The target is a metal-binding protein from Prevotellaceae.

Target sequence: MTHGHEVLHMMEGHSYASKQELVDAIIAKFGAEERFCTCSAEDLDATELVNFLADRDKFMSTPDGGFTVNLGRMCNH

Starting nanobody, numbered sequentially along the chain: QVQLVESGGALVQPGGSLRLSCAASGFTVSSYTMRWYRQAPGKEREWVAGMRKGDGYTSYEDSVKGRFTISRDDARNTVYLQMNSLKPEDTAVYYCNVNLERFYWGQGTQVTVSS

Modelled complex:
């Protein structure tokens, strides 16, 4: 099971146009069957992980209209 | 319209039992992974238990394994959390959760375990 921090690190220095673009990037890097965990969640697929991170305000907008990781909102557990 | 309504939270003594219910509308519970989370005072909302869509594979956070059981009644479109051997550290607001285009939450139901 892959920790969500690895996905946040993958996002550093990149901008994503949509949640689906991020999900596709996660699947390409970690595999379509990979399960993810965070400090407070377990057994998430890629789509669920992206929505979990969005719900926890882990993303910020970029000037090009996309989004990337919000380093100031990293998990603190 | 997607709606989740939790119920069954109560004040109970340590060692007691409760069953929480999550009545769902706007989607079919068997078609989506359903989860319970909880939030204790001053803490972030934490995952407790899940039931995967389809085959209904269940999983649990380590501190509740063997004490809590997630189940589903498809005819009532309802998910349950049976909580046994309750401890003071189980005190929290319990939330039902589903992921559609985003995460959806109910209003929560308060569980308090105290002497």
């Amino acid at each position: 099971m892959t920790h969500g921090h690895e996905v946040l690190h993958m996002m550093e220095g990149h901008s994503y146009a949509s949640k689906q673009e991020l999900v596709d990037a996660i699947i390409a890097k970690f595999g379509a069957e990979e399960r993810f965990c965070t400090c407070s969640a377990e057994d998430l697929d890629a789509t669920e992980l992206v929505n979990f991170l969005a719900d926890r305000d882990k993303f910020m907008s970029t000037p090009d209209g996309g989004f990337t990781v919000n380093l100031g909102r990293m998990c603190n557990h | 319209q997607v709606q989740l309504v939790e119920s069954g939270g109560a004040l109970v003594q340590p060692g007691g039992s409760l069953r929480l219910s999550c009545a769902a509308s706007g989607f079919t519970v068997s078609s989506y992974t359903m989860r319970w989370y909880r939030q204790a005072p001053g803490k972030e909302r934490e995952w407790v238990a899940g039931m995967r869509k389809g085959d209904g594979y269940t999983s649990y956070e380590d501190s509740v394994k063997g004490r809590f059981t997630i189940s589903r009644d498809d005819a009532r479109n309802t998910v349950y959390l049976q909580m046994n051997s309750l401890k003071p550290e189980d005190t929290a607001v319990y939330y039902c959760n589903v992921n559609l285009e985003r995460f959806y939450w109910g209003q929560g139901t308060q569980v308090t375990v105290s002497s």

All structures and changes in binding described here are computed predictions, with no measurement to confirm them.

## Design 1: R35L/R102F

The binder's R35, in CDR1, forms a salt bridge with target E48 and a hydrogen bond to the backbone of target D43, despite lying near the target's own R35. Binder R102, in CDR3, grazes target K19 and N51. What does R35L/R102F do?

Prediction: The design is far less likely to bind than the start, by the model, and has no reliable pose. Leucine can make neither of R35's polar bonds, a plausible cause, although R102F may contribute.

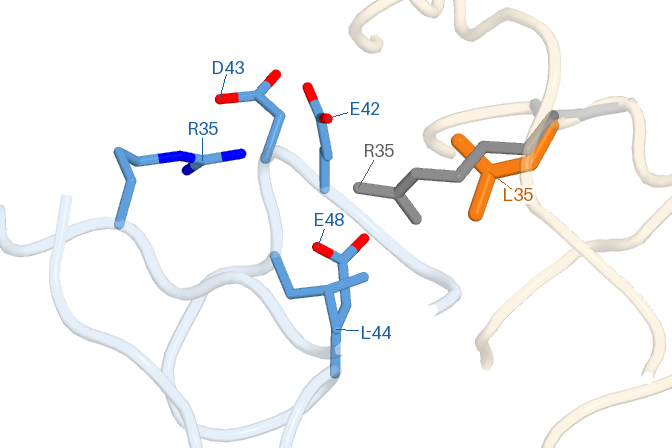
R35L overlaid on the earlier pose near target D43 and E48, with the old side chain gray, the new one orange and target residues blue. Only one of the repeated predictions is pictured each time, with dashes for its possible hydrogen bonds; the text goes by what most predictions agree on, which may be fewer bonds.

## Design 2: T33V/R52L

Binder T33, in CDR1, just reaches target E48. Binder R52, in CDR2, forms a salt bridge with target D43, close to target R35. How does the hydrophobic pair T33V/R52L fare?

Prediction: The modelled interface deteriorates sharply, leaving no dependable pose. Losing the salt bridge may be responsible, but valine also removes a hydroxyl near an acidic residue.

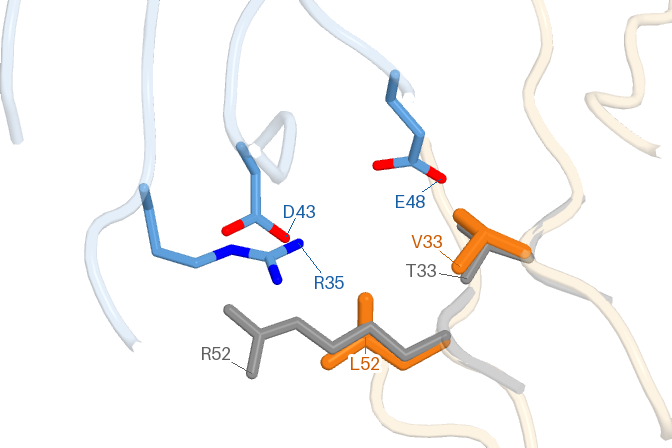
T33V/R52L overlaid on the earlier pose, with target R35, D43 and E48.

## Design 3: L100P/F103H

In the binder's CDR3, L100 brushes target N51, while F103 rests against target E48, N51 and F52. What follows from L100P/F103H?

Prediction: Predicted affinity decreases greatly, and the binder cannot be placed with confidence. Proline could distort the loop, and histidine offers less hydrophobic surface. Either might explain the result.

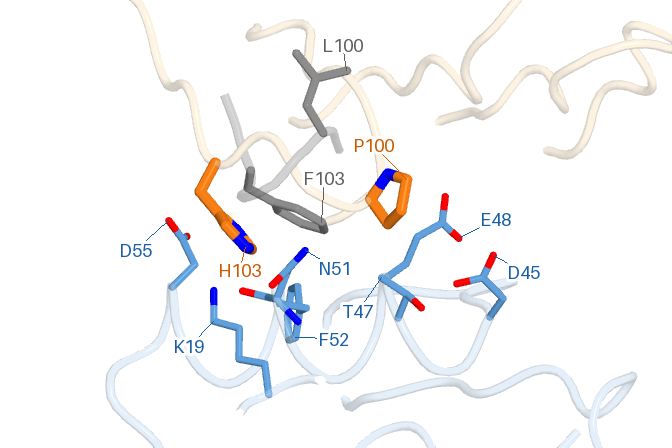
L100P/F103H overlaid on the earlier pose, with target E48, N51 and F52.

## Design 4: R35N/R102L

Binder R35 bonds to target D43 and E48, and binder R102 lies at the edge of the contact. What if R35N/R102L makes one neutral and polar, the other hydrophobic?

Prediction: This design is far inferior by the score, with no trustworthy pose. Asparagine can form hydrogen bonds but probably lacks the reach and charge needed here. The effect of R102L cannot be separated out.

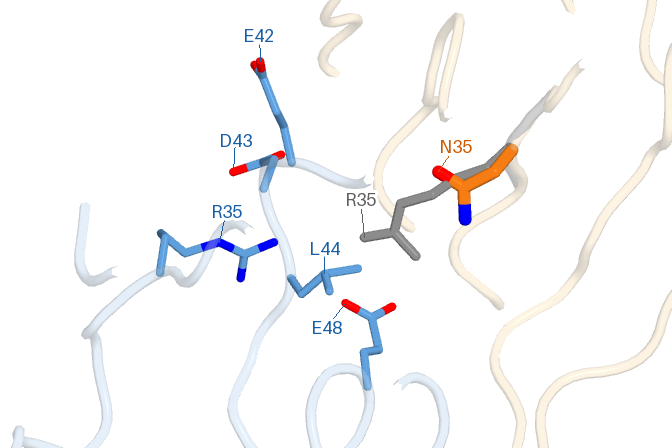
R35N overlaid on the earlier pose, with target E42, D43 and E48.

## Design 5: R35E/L100Q

What happens when R35E/L100Q reverses the binder's charge opposite target E48 and puts an amide where L100 skims target N51?

Prediction: The nanobody is predicted to bind much more weakly, and no convincing pose emerges. Glutamate might suit the nearby target R35, but it probably repels target E48. L100Q may add to the loss.

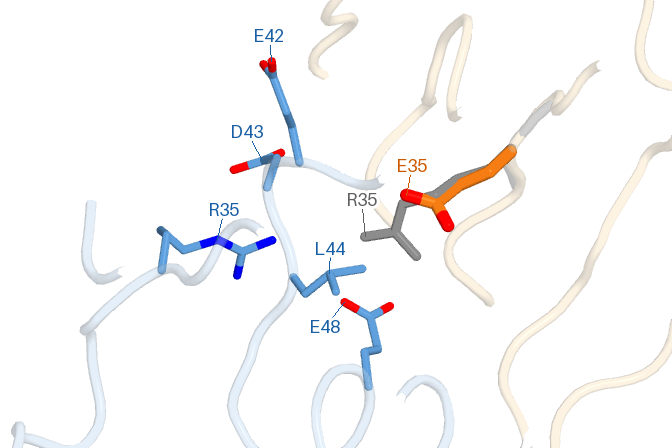
R35E overlaid on the earlier pose, with target R35, D43 and E48.

## Design 6: F103H

Binder F103 lies against E48, N51 and F52 on a target helix. What does F103H do by itself?

Prediction: The modelled interface deteriorates greatly, and the pose is uncertain. This change alone suffices for a loss like that of design 3. The helix surface apparently favors a hydrophobic ring over a smaller, polar one.

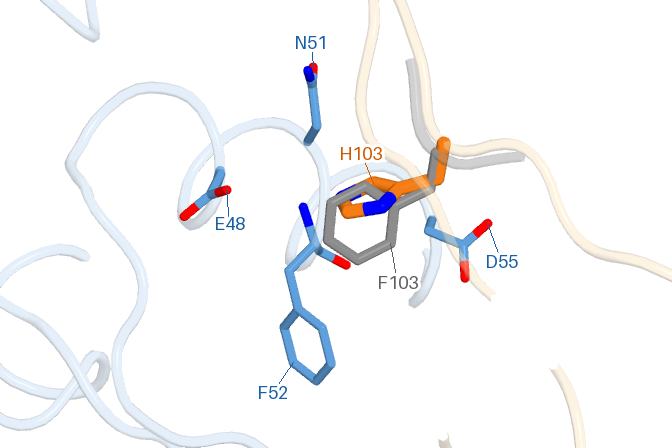
F103H overlaid on the earlier pose, with target E48, N51, F52 and D55.

## Design 7: T33L

Binder T33 makes only slight contact with target E48. How does the longer, nonpolar side chain of T33L compare?

Prediction: By the model, binding becomes far less likely, with no reliable pose. The old contact hardly explains so large an effect. Leucine may crowd the site or disturb CDR1.

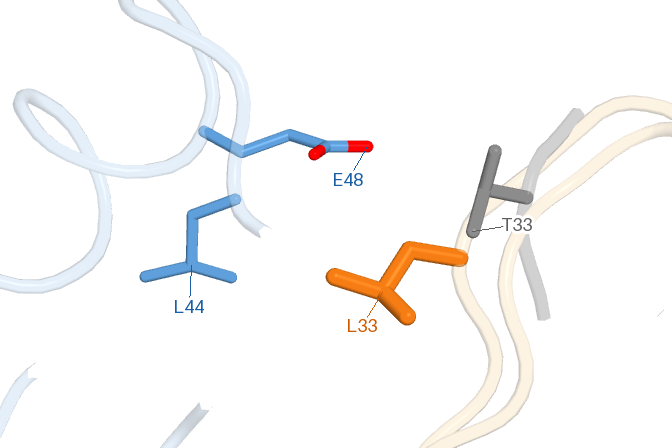
T33L with target L44 and E48.

## Design 8: T33K

What if T33K places a positive charge at the same binder position, where threonine grazes target E48?

Prediction: Predicted affinity again decreases steeply, and no pose is convincing. Complementary charge is evidently not enough. Since valine, leucine and lysine all appear in poor designs, the position may need threonine's small size and hydroxyl.

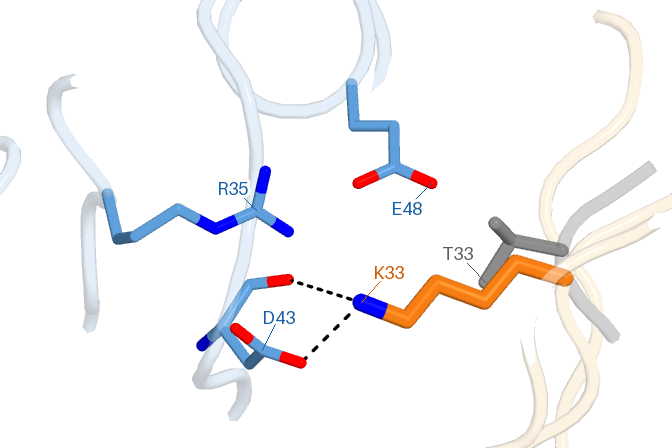
T33K with target R35, D43 and E48.

## Design 9: D55S/T58E

Neither D55 nor T58, both in the binder's CDR2, touches the target steadily. What comes of D55S/T58E?

Prediction: The design is superior by the score and becomes the best design so far, so both changes carry forward. Neither new residue makes steady contact, but binder R52 now packs against target R35. Moving the negative charge may reposition CDR2, though neither change can be credited individually.

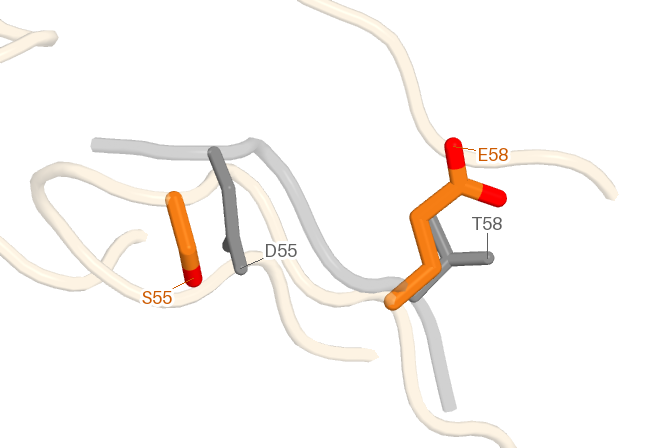
D55S/T58E, with no target residue close enough to draw.

## Design 10: R35G/N99Y

Binder R35 now hydrogen-bonds to the backbone of target E42 as well as D43, and still pairs with target E48. Binder N99, in CDR3, sits against target E48 and N51 and hydrogen-bonds to the latter. What is the effect of R35G/N99Y?

Prediction: Predicted affinity falls far below that of the best design so far, with no dependable pose. Glycine removes all of the arginine's side-chain bonds, and tyrosine may be too large beside the helix.

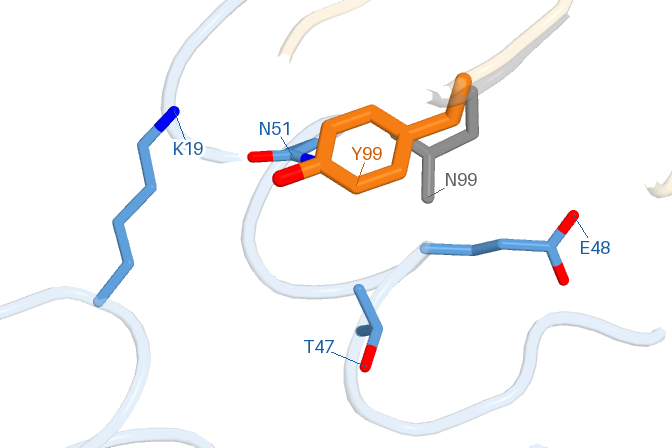
N99Y overlaid on the earlier pose, with target T47, E48 and N51.

## Design 11: R35F/S59R

Binder R35 engages target E42, D43 and E48, while binder S59, in CDR2, hydrogen-bonds to target D43. How does R35F/S59R fare?

Prediction: The design is predicted to bind far more weakly and lacks a credible pose. Phenylalanine supplies bulk without the polar bonds. An arginine at binder position 59 does not compensate and may itself crowd the site.

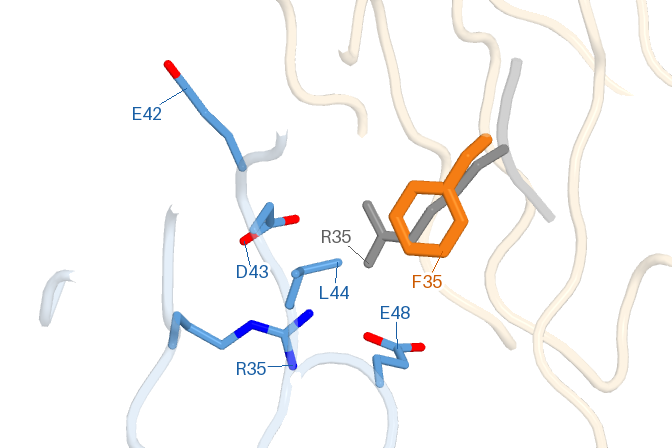
R35F with target E42, D43 and E48.

## Design 12: G54R

Binder G54, in CDR2, has no lasting contact with the target. What happens with G54R?

Prediction: The nanobody is more likely to bind, by the model, and G54R joins the best design so far. The arginine makes no lasting contact either, so contacts do not explain the gain. Altered loop flexibility or distant attraction to acidic target residues could contribute.

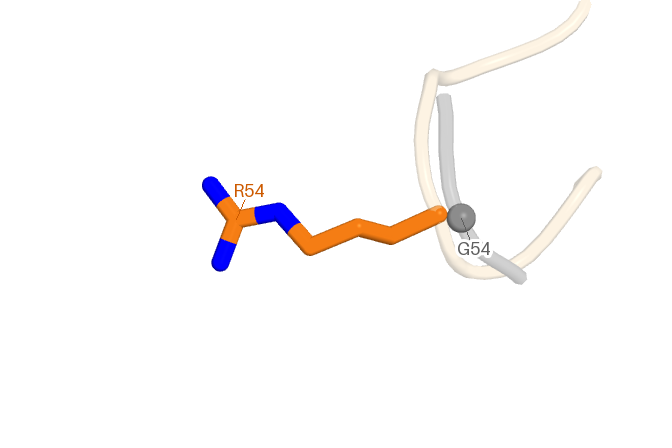
G54R, with no target residue close enough to draw.

## Design 13: N99S/E101D

Binder N99 packs against target E48 and N51, with a hydrogen bond to N51. Binder E101 hydrogen-bonds through its backbone to target K19. What does shortening both with N99S/E101D do?

Prediction: The modelled interface improves, and this becomes the best design so far. Both hydrogen bonds survive, although S99 lacks asparagine's packing. Binder Y37 now meets target A41, while binder S59 loses its bond and packing with target D43. The shorter pair may let the nanobody settle differently, but their separate effects are unknown.

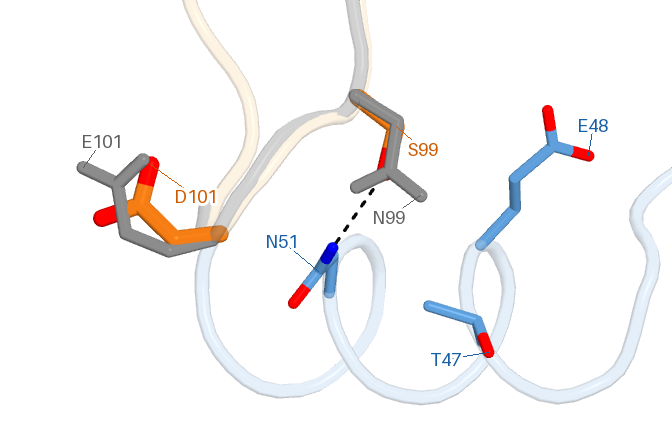
N99S/E101D with target T47, E48 and N51.

## Design 14: S99W/R102K

Binder S99 hydrogen-bonds to target N51, and binder R102 lightly touches target K19 and N51. How does S99W/R102K compare?

Prediction: It is far inferior to the best design so far by the score, with no reliable pose. Lysine keeps the charge, so the bulky tryptophan is the likelier cause, echoing the tyrosine of design 10. Neither aromatic was tested alone.

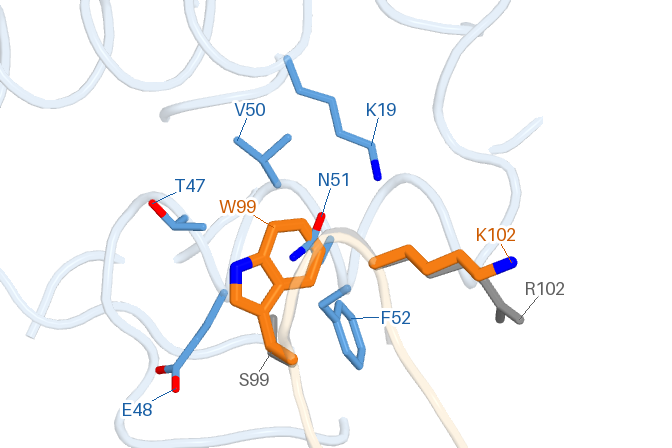
S99W/R102K overlaid on the earlier pose, with target K19, E48 and N51.

## Design 15: R52Q/F103I

Binder R52 pairs with target D43 and leans on target R35. Binder F103 now covers target D55 as well as E48, N51 and F52. What results from R52Q/F103I?

Prediction: Predicted affinity decreases sharply, and the binder's placement is uncertain. Glutamine cannot form the salt bridge, and isoleucine, though hydrophobic, lacks a flat ring. Both losses could matter.

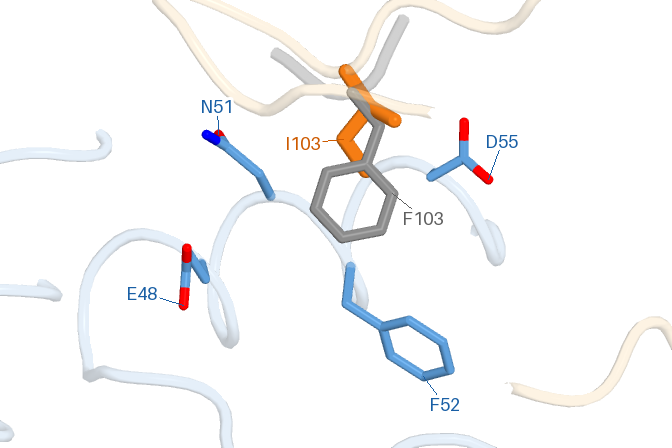
F103I overlaid on the earlier pose, with target E48, N51, F52 and D55.

## Design 16: S99D

Binder S99 offers its hydroxyl to target N51. What does the small, charged replacement S99D do?

Prediction: Binding is much less likely, by the model, and no trustworthy pose is found. Aspartate is about the size of the tolerated asparagine, so repulsion from target E48 is a more plausible cause than bulk.

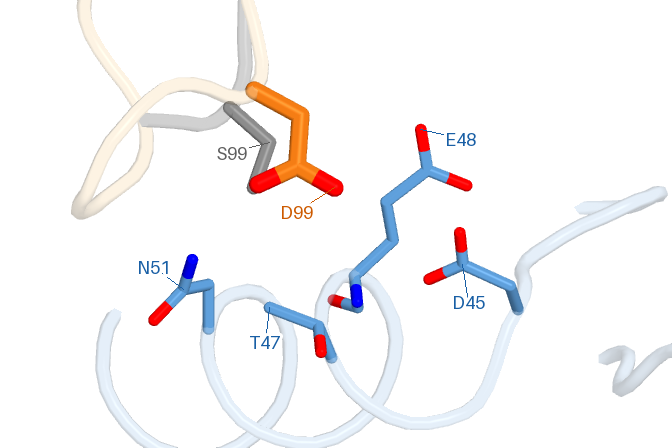
S99D overlaid on the earlier pose, with target D45, E48 and N51.

## Design 17: R52Q/F103N

With binder R52 bridging to target D43 and binder F103 lying on the target helix, what happens when R52Q/F103N makes both neutral amides?

Prediction: The design is predicted to bind much more weakly, in a different pose. Binder Q52 hydrogen-bonds to target T68 and the backbone of target G13 and V69, and rests on target L71. Binder N103 only grazes target N76 and H77. Losing both salt bridge and ring probably leaves too little to hold the original site.

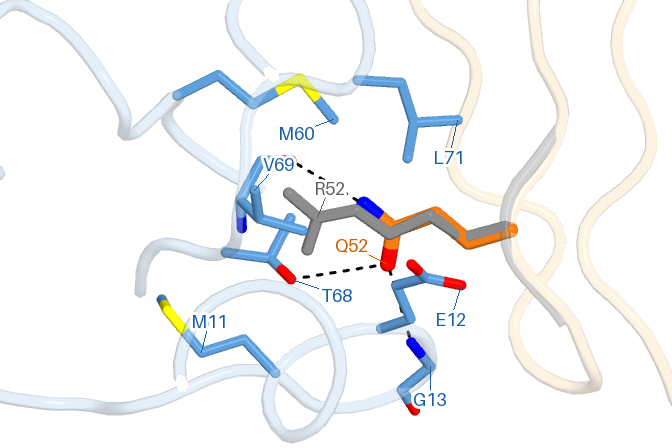
R52Q with the old binder overlaid on the new pose, near target G13, T68, V69 and L71.

## Design 18: S59Y/R102E

Binder S59 now only brushes target D43, and binder R102 skims target K19 and N51. What is the effect of S59Y/R102E?

Prediction: The modelled interface deteriorates greatly. Binder Y59 packs against target D43 and binder S99 against target E48, but binder Y37 leaves target A41. Binder E102 still only skims K19 and N51. These contacts do not readily explain the loss, though added negative charge near an acidic surface may contribute.

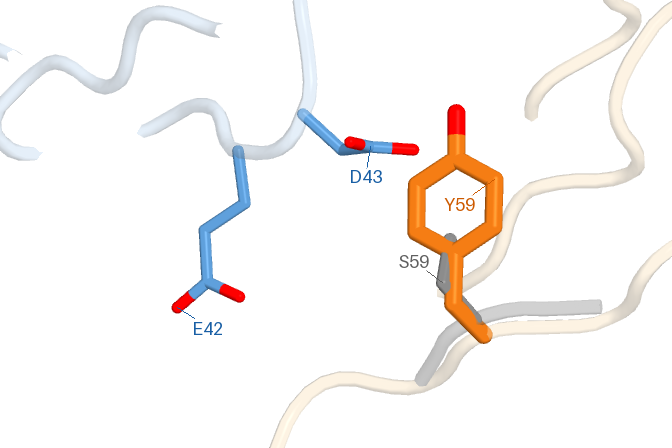
S59Y with target E42 and D43.

## What the predictions favor

The best overall is design 13, carrying G54R/D55S/T58E/N99S/E101D. It is predicted to bind far more tightly than the start, and its modelled interface is of moderate confidence.

Final sequence: QVQLVESGGALVQPGGSLRLSCAASGFTVSSYTMRWYRQAPGKEREWVAGMRKRSGYESYEDSVKGRFTISRDDARNTVYLQMNSLKPEDTAVYYCNVSLDRFYWGQGTQVTVSS

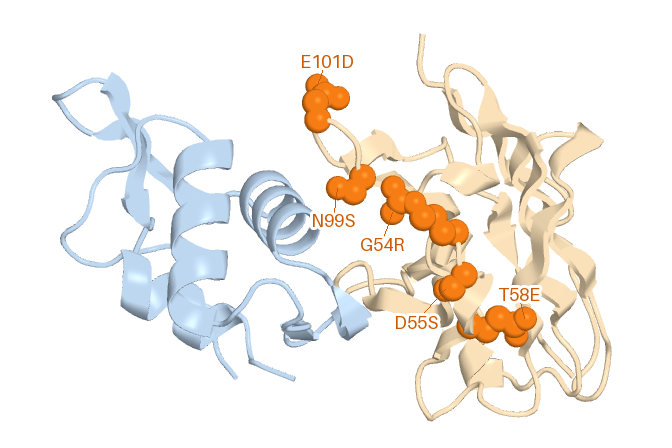
The final complex, with the target pale blue, the binder pale orange and the changed side chains as orange spheres.

The predictions favor arginines at binder positions 35 and 52, pairing with target E48 and D43 despite the nearby target R35. Every design replacing either does much worse, although each includes a second change. Against the target helix, they favor phenylalanine at binder position 103 and a small, neutral hydrogen-bonding residue at 99. The backbones of binder L100 and D101 add bonds to target N51 and K19.

The framework, never varied here, also carries the modelled interface. Binder E44 and R45 engage target R56, binder Y37, E46 and W47 meet target S40 to E42, and binder W105 contacts target D55.

Predicted gains come from CDR2 positions without steady target contact and from shortening two CDR3 side chains together. The predictions argue for keeping binder T33 and, less certainly, R102, and for avoiding bulk or negative charge at binder position 99 and the loss of phenylalanine at 103.